The target is S-protein homolog 4 from Arabidopsis thaliana.

Target sequence: QVKPGSDLKWSTLKSVVTITNRLGDGSTLKLHCKSADDDLGLKILAPNGSWSFKFRPSIVPGVTLFFCHFTWPGQSKWFNIYDDDRDGVRMGIPCIYCIWDIGKYGPCRFSEIDDAFNICYDWNGNRRS

Starting binder sequence: QIKPDFKSAEEAIEYFEKYGGKDLPYQKKILKRYREKVKKSNDPKIKEIYDILQVRYVIFKAIKREAQ

Predicted structure:
């Protein structure tokens, strides 16, 4: 039974991941993201260039995972750009619009509370700040 | 002006559901208040409330964004 104020739009929401090249040195950022079922293909981002994709996280908590390979001159890095255990509505610091800046020292995600890219990780996946 | 402290996670959920996306700036103020409470206390009830409010807030923000 749906309560007043409960939102049928909520059940139709897709999550959105946005990735922006913030390397800061003029390098082009290449990235290739996959999940268990999807290969999103190679993307090439000029400085400050962005790319987004939409998806519905599995109703089973902790299942949905997108992982990406990031390359730029002399560097090859991996990061789980969406991890339902970290980013999902049941765990961690949730996002629906999961907006990432990719810097040399690691990715930072936008905070809806602080209006800033201050949710930062190193390339080993550990929280930096 | 400021909403009183919630006594349970259920009360917090009901409040955010009642107001939905109608007053996101006020909901953000409540979230920032609870974030400070979590820093000052090891009470698991306070942490539980904060976690639930975070989820509701990001969902309502997303709904408002899509309605534009």
């Amino acid at each position: 039974q749906v309560k007043p104020g409960s939102d049928l739009k909520w059940s139709t929401l897709k999550s959105v991941v946005t990735i922006t090249n913030r390397l800061g040195d003029g390098s082009t950022l290449k990235l290739h993201c996959k999940s268990a079922d999807d290969d999103l293909g190679l993307k090439i981002l000029a400085p400050n260039g962005s790319w987004s994709f939409k998806f519905r996280p599995s109703i089973v908590p902790g299942v949905t995972l997108f992982f990406c390979h990031f390359t730029w001159p002399g560097q090859s890095k991996w990061f789980n750009i969406y991890d339902d255990d970290r980013d999902g509505v049941r765990m961690g610091i949730p996002c629906i619009y999961c907006i990432w800046d990719i810097g040399k020292y690691g990715p930072c995600r936008f905070s809806e509370i602080d209006d800033a890219f201050n949710i930062c990780y190193d390339w080993n996946g550990n929280r930096r700040s | 002006q400021i909403k009183p402290d919630f006594k349970s996670a259920e009360e917090a959920i009901e409040y955010f559901e009642k107001y939905g996306g109608k007053d996101l700036p006020y909901q953000k103020k409540i979230l920032k208040r609870y974030r400070e409470k979590v820093k000052k206390s090891n009470d698991p009830k306070i942490k539980e409330i904060y976690d639930i409010l975070q989820v509701r807030y990001v969902i309502f923000k997303a709904i408002k964004r899509e309605a534009q």

All structures and effects described here come from computation, not from experiment.

## Design 1

The edit p.Glu66Met, in binder helix 3, is predicted to leave binding essentially unchanged. Methionine keeps the glutamate's contact with target Leu13 and also reaches target Tyr97. Among other shifts, binder Arg65 loses its salt bridge to target Glu112, which may offset the added packing. The starting binder remains the running best.

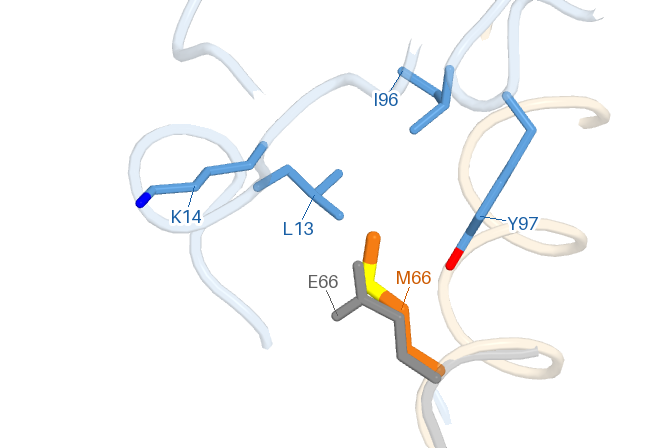
Close-up of p.Glu66Met, with the old side chain in gray, the new one in orange and target Leu13, Lys14, Ile96 and Tyr97 in blue. Throughout, dashed lines are the polar contacts of just the one model drawn; some don't hold up in repeat predictions, and the text doesn't count them.

## Design 2

At the same position, p.Glu66Ile has no appreciable predicted effect on binding. The branched isoleucine only grazes target Leu13 and Tyr97. Together with the methionine result, this suggests that hydrophobicity alone earns little here, and Glu66 stays.

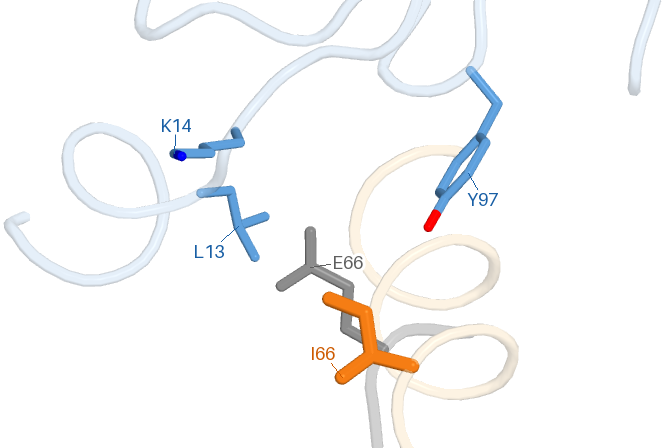
The edit p.Glu66Ile with target Leu13, Lys14 and Tyr97.

## Design 3

In helix 3, p.Tyr57Arg is predicted to impair binding severely. The tyrosine rests against target Glu112. Although arginine could in principle pair with that acid, the edited binder cannot be placed reliably, so the ring may matter more than a complementary charge.

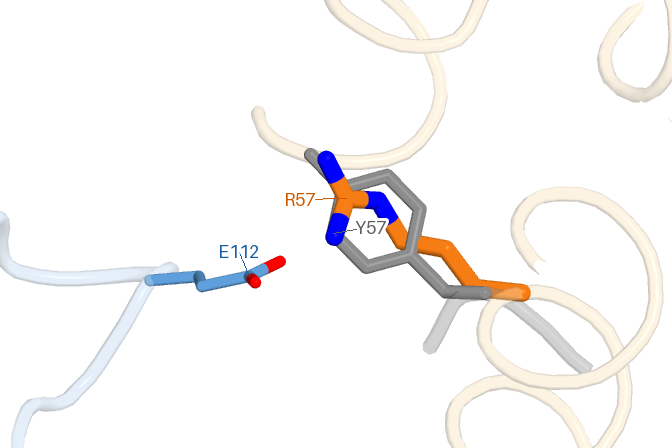
The edit p.Tyr57Arg with target Glu112.

## Design 4

The helix 3 combination p.Tyr50Ser/p.Val55Ile/p.Val58Asp/p.Arg65Ile greatly impairs predicted binding and yields no dependable complex. Beforehand, Tyr50 skims target Ile113, Val55 meets target Val89 and Pro94, Val58 meets target Pro94 and Glu112, and Arg65 lies against target Tyr97 while pairing with Glu112. Adding an acid and removing a base near that glutamate could be unfavorable, but no edit is isolated.

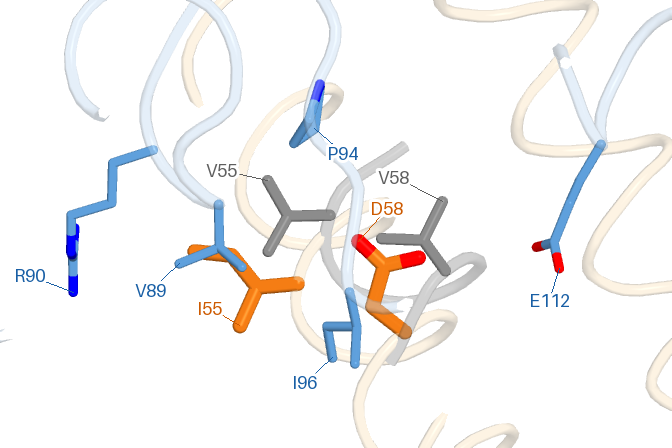
The edits p.Val55Ile/p.Val58Asp with target Val89, Arg90, Pro94, Ile96 and Glu112.

## Design 5

Shortening a helix 1 side chain through p.Ile13Val is predicted to improve binding slightly. Neither residue touches the target consistently, so the contacts do not explain the gain. This design becomes the running best.

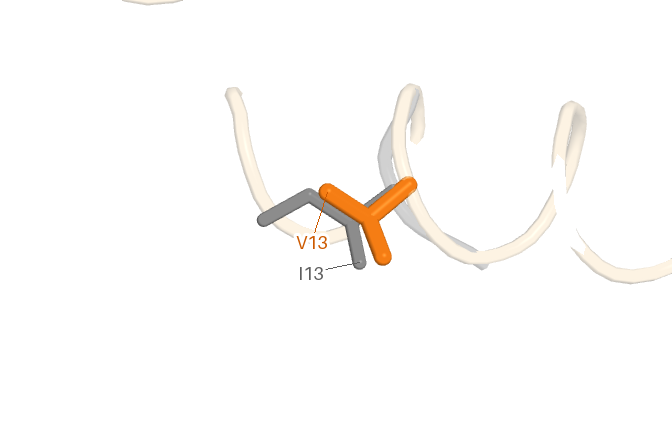
The edit p.Ile13Val, with no target residue near enough to draw.

## Design 6

A slight improvement in binding is predicted for p.Arg33His, in helix 2. Neither arginine nor histidine has a stable target partner, leaving the cause unclear. His33 joins Val13 in the running best.

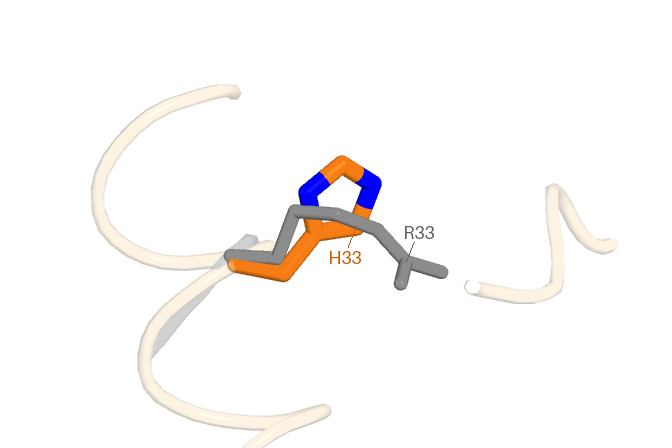
The edit p.Arg33His, with no target residue within drawing range.

## Design 7

The helix 3 edit p.Val55Leu is predicted to impair binding. Leucine retains the valine's contacts with target Val89 and Pro94 and adds target Trp10. However, binder Arg65 loses its salt bridge to target Glu112, and binder Glu66 its hydrogen bond to target Tyr97. In this background, those losses may outweigh the extra packing.

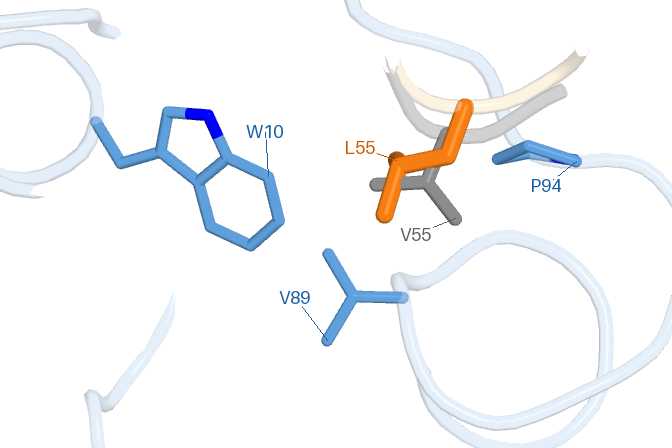
The edit p.Val55Leu with target Trp10, Val89 and Pro94.

## Design 8

Spanning helices 2 and 3, p.Lys28Leu/p.Arg35Val/p.Val55Met/p.Ile59Ser is predicted to impair binding sharply, with no trustworthy placement. The bases that paired with target Asp115 and Asp114 are gone, as is the valine against target Val89 and Pro94. A small polar serine replaces the isoleucine against target Trp10 and Ile96. Lost charge pairing and lost packing may both contribute.

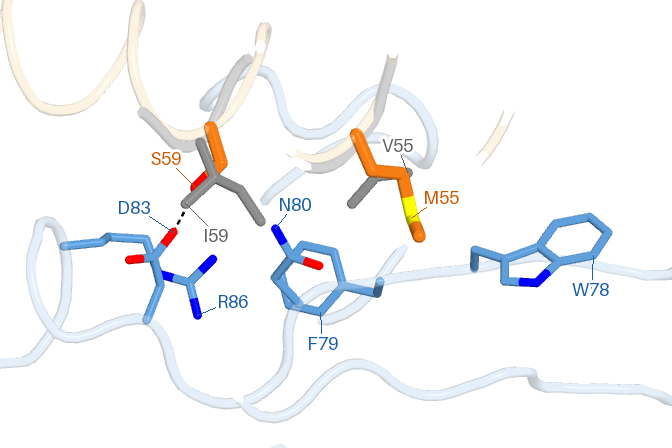
The edits p.Val55Met/p.Ile59Ser, with the old binder overlaid on the new pose, beside target Trp78, Phe79, Asn80, Asp83 and Arg86.

## Design 9

With p.Val55Lys, in helix 3, predicted binding is impaired. Lysine still meets target Val89 but gives up target Pro94. Its charged tip probably suits this nonpolar patch poorly, and the running best keeps valine.

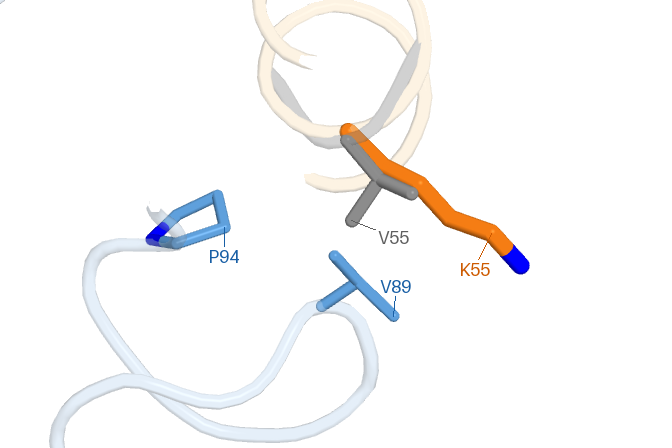
The edit p.Val55Lys with target Val89 and Pro94.

## Design 10

The edit p.Val55Pro leaves predicted binding about level. Proline often strains a helix, but its compact nonpolar ring preserves the contacts with target Val89 and Pro94, which may explain the tolerance. It is not carried forward.

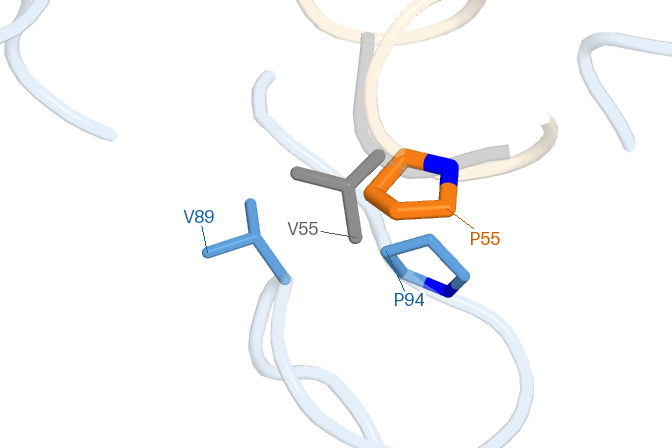
The edit p.Val55Pro with target Val89 and Pro94.

## Design 11

Reversing a helix 2 charge with p.Arg35Glu is predicted to impair binding. The salt bridge to target Asp114 gives way to neighboring negative charges, and binder Lys28 and Lys32 lose their packing against target Ile113. Repulsion plausibly loosens the helix from this acidic loop.

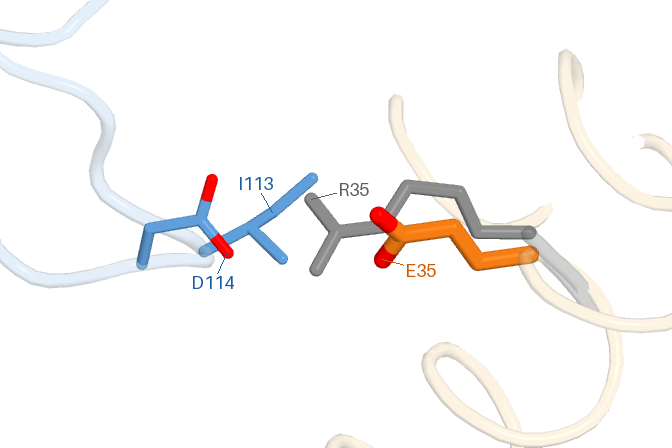
The edit p.Arg35Glu with target Ile113 and Asp114.

## Design 12

For p.Val58Phe, in helix 3, a large impairment of binding is predicted. Valine fits against target Pro94 and Glu112, whereas the phenylalanine variant has no well-defined docking position. The ring may be too bulky for that space.

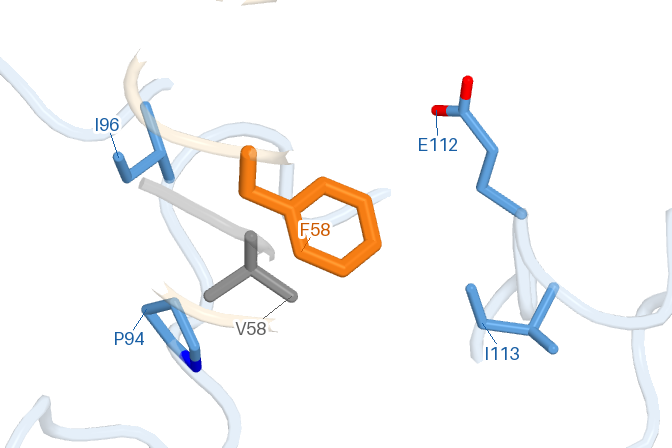
The edit p.Val58Phe with target Pro94, Ile96, Glu112 and Ile113.

## Design 13

The combination p.Phe16Leu/p.Leu31Ala/p.Arg35Gln/p.Val55Leu is predicted to improve binding and becomes the running best. Position 16, in helix 1, has no lasting target contact before or after. In helix 2, Ala31 only brushes target Ile113, where leucine had packed, and Gln35 replaces the salt bridge to target Asp114 with a hydrogen bond. In helix 3, Leu55 keeps target Val89 and Pro94 and adds target Pro4.

Helix 1 also engages the target's N-terminal loop, with binder Ala9, Val13 and Glu17 meeting target Val2, Pro4 and Gly5, respectively. This broader interface may underlie the gain. Because p.Val55Leu alone is unfavorable, the accompanying edits appear to matter, but none can be credited individually.

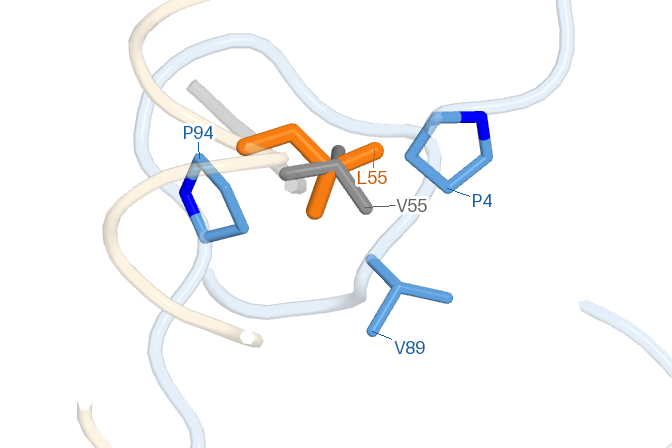
The edit p.Val55Leu with target Pro4, Val89 and Pro94.

## Design 14

In helices 2 and 3, p.Lys28Leu/p.Lys32Arg/p.Arg56Leu/p.Val58Leu is predicted to impair binding slightly. Leu28 still meets target Ile113 but cannot pair with target Asp115. Leu56 rests on target Pro4, forfeiting the arginine's hydrogen bond to that backbone, its salt bridge to target Asp7 and its contact with target Leu8. Arg32 gains a hydrogen bond to the target Ile113 backbone, perhaps compensating in part, while Leu58 trades target Cys95 for Pro94.

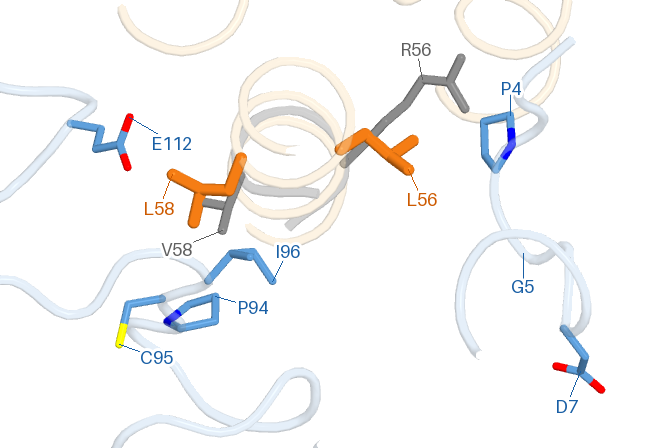
The edits p.Arg56Leu/p.Val58Leu with target Pro4, Gly5, Asp7, Pro94, Cys95, Ile96 and Glu112.

## Design 15

The helix 2 edit p.Gln27Ala impairs predicted binding. Neither residue makes a persistent target contact, so there is no direct explanation. Helix 1 loses contacts with target Val2, Pro4 and Gly5 while helix 3 gains others with target Trp10, suggesting an indirect shift.

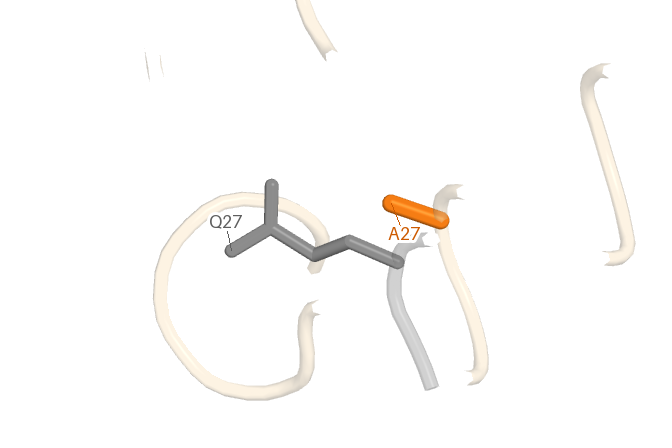
The edit p.Gln27Ala, with no target residue close enough to show.

## Design 16

Predicted binding is about the same after p.Phe60Tyr, in helix 3. Tyrosine settles against target Leu8, which phenylalanine scarcely reaches, but binder Glu17 loses packing with target Gly5 and Ser6 and a hydrogen bond to the target Asp7 backbone. These changes may cancel, and Phe60 stays.

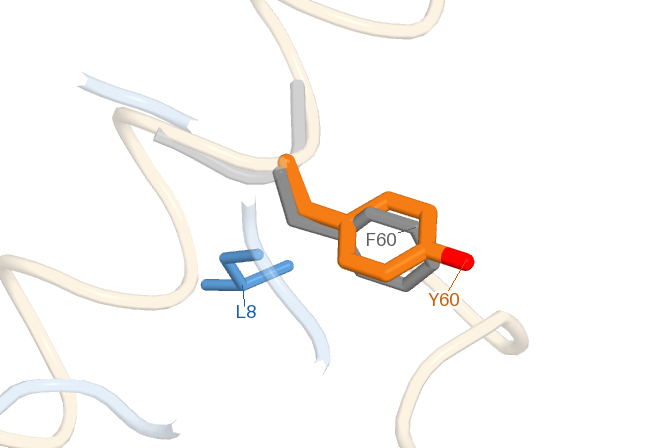
The edit p.Phe60Tyr with target Leu8.

## Design 17

Together, p.Glu17Gln/p.Leu55Ile/p.Arg56Asn/p.Arg65Asp are predicted to impair binding greatly. In helix 1, Glu17 hydrogen-bonds to target Ser6 and Asp7, whereas Gln17 only skims target Val2 and Ser6. In helix 3, Ile55 retains only target Pro94, Asn56 touches target Pro4 but lacks the salt bridge to target Asp7, and Asp65 stays against target Tyr97. A weaker polar hold on the N-terminal loop is a plausible cause, although the edits cannot be separated.

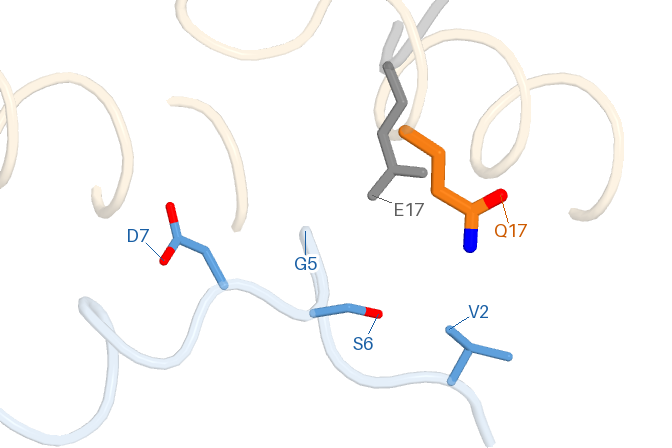
The edit p.Glu17Gln with target Val2, Gly5, Ser6 and Asp7.

## Design 18

The set p.Lys18Ala/p.Gln35Glu/p.Ile52Val/p.Leu55Ala severely impairs predicted binding and leaves the binder's placement uncertain. Lys18, in helix 1, has no regular target partner. Glu35 puts an acid where helix 2 hydrogen-bonded to target Asp114. In helix 3, smaller residues replace Ile52, which covered target Val2 and Pro4, and Leu55, which covered target Pro4, Val89 and Pro94. Repulsion and reduced packing may act together.

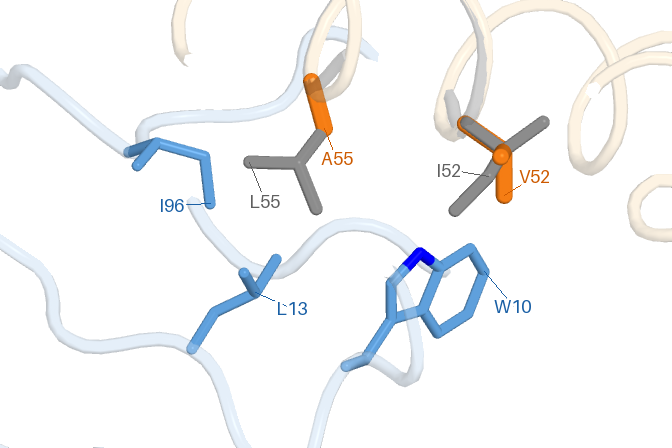
The edits p.Ile52Val/p.Leu55Ala, with the old binder overlaid on the new pose, beside target Trp10, Leu13 and Ile96.

## Design 19

A large impairment of binding is predicted for p.Lys28Ala/p.Ile52Trp/p.Ile59Met/p.Ile63Val. In helix 2, Ala28 loses both target Ile113 and Asp115. In helix 3, Trp52 keeps target Pro4 but not Val2, Met59 exchanges target Pro4 and Leu8 for Leu13 and Ile96, and Val63 exchanges target Leu8 and Trp10 for Lys9. The missing salt bridge and rearranged packing may share responsibility.

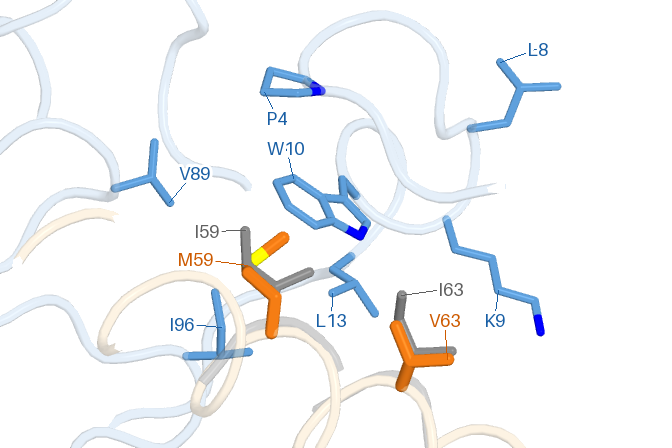
The edits p.Ile59Met/p.Ile63Val with target Pro4, Leu8, Lys9, Trp10, Leu13, Val89 and Ile96.

## Overall best and target preferences

Design 13 is the overall best, carrying p.Ile13Val/p.Phe16Leu/p.Leu31Ala/p.Arg33His/p.Arg35Gln/p.Val55Leu. It is predicted to bind far better than the starting binder, and its interface is modelled with confidence.

Final binder sequence: QIKPDFKSAEEAVEYLEKYGGKDLPYQKKIAKHYQEKVKKSNDPKIKEIYDILQLRYVIFKAIKREAQ

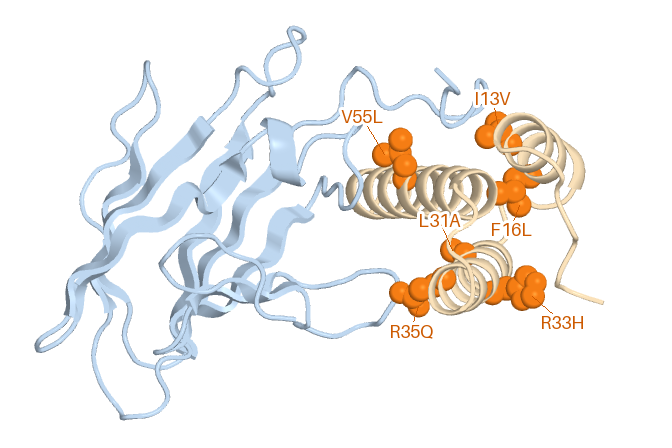
The whole final complex, with the target in pale blue, the binder in pale orange and side chains that differ from the start as orange spheres.

The predictions favor a nonpolar face on helix 3. Binder Ile52, Leu55, Ile59 and Ile63 together cover target Val2, Pro4, Leu8, Trp10, Leu13, Val89 and Pro94, while compact Val58 and Ala62 sit along target Cys95 to Tyr97. Leucine at binder position 55 features in an improvement only alongside other edits.

Along the target's acidic Glu112 to Asp115 loop, they favor aromatic Tyr57, basic Lys28, Lys32 and Lys61, and a hydrogen-bond donor at binder position 35. The target's N-terminal loop is held by small nonpolar residues at binder positions 9 and 13 and by polar contacts from binder Glu17 and Arg56.

Single edits argue against glutamate at binder position 35, lysine at 55, arginine at 57, phenylalanine at 58 and, despite its lack of target contact, alanine at 27. Combined edits suggest, less certainly, avoiding the removal of salt bridges or the shrinking of the nonpolar side chains on helix 3.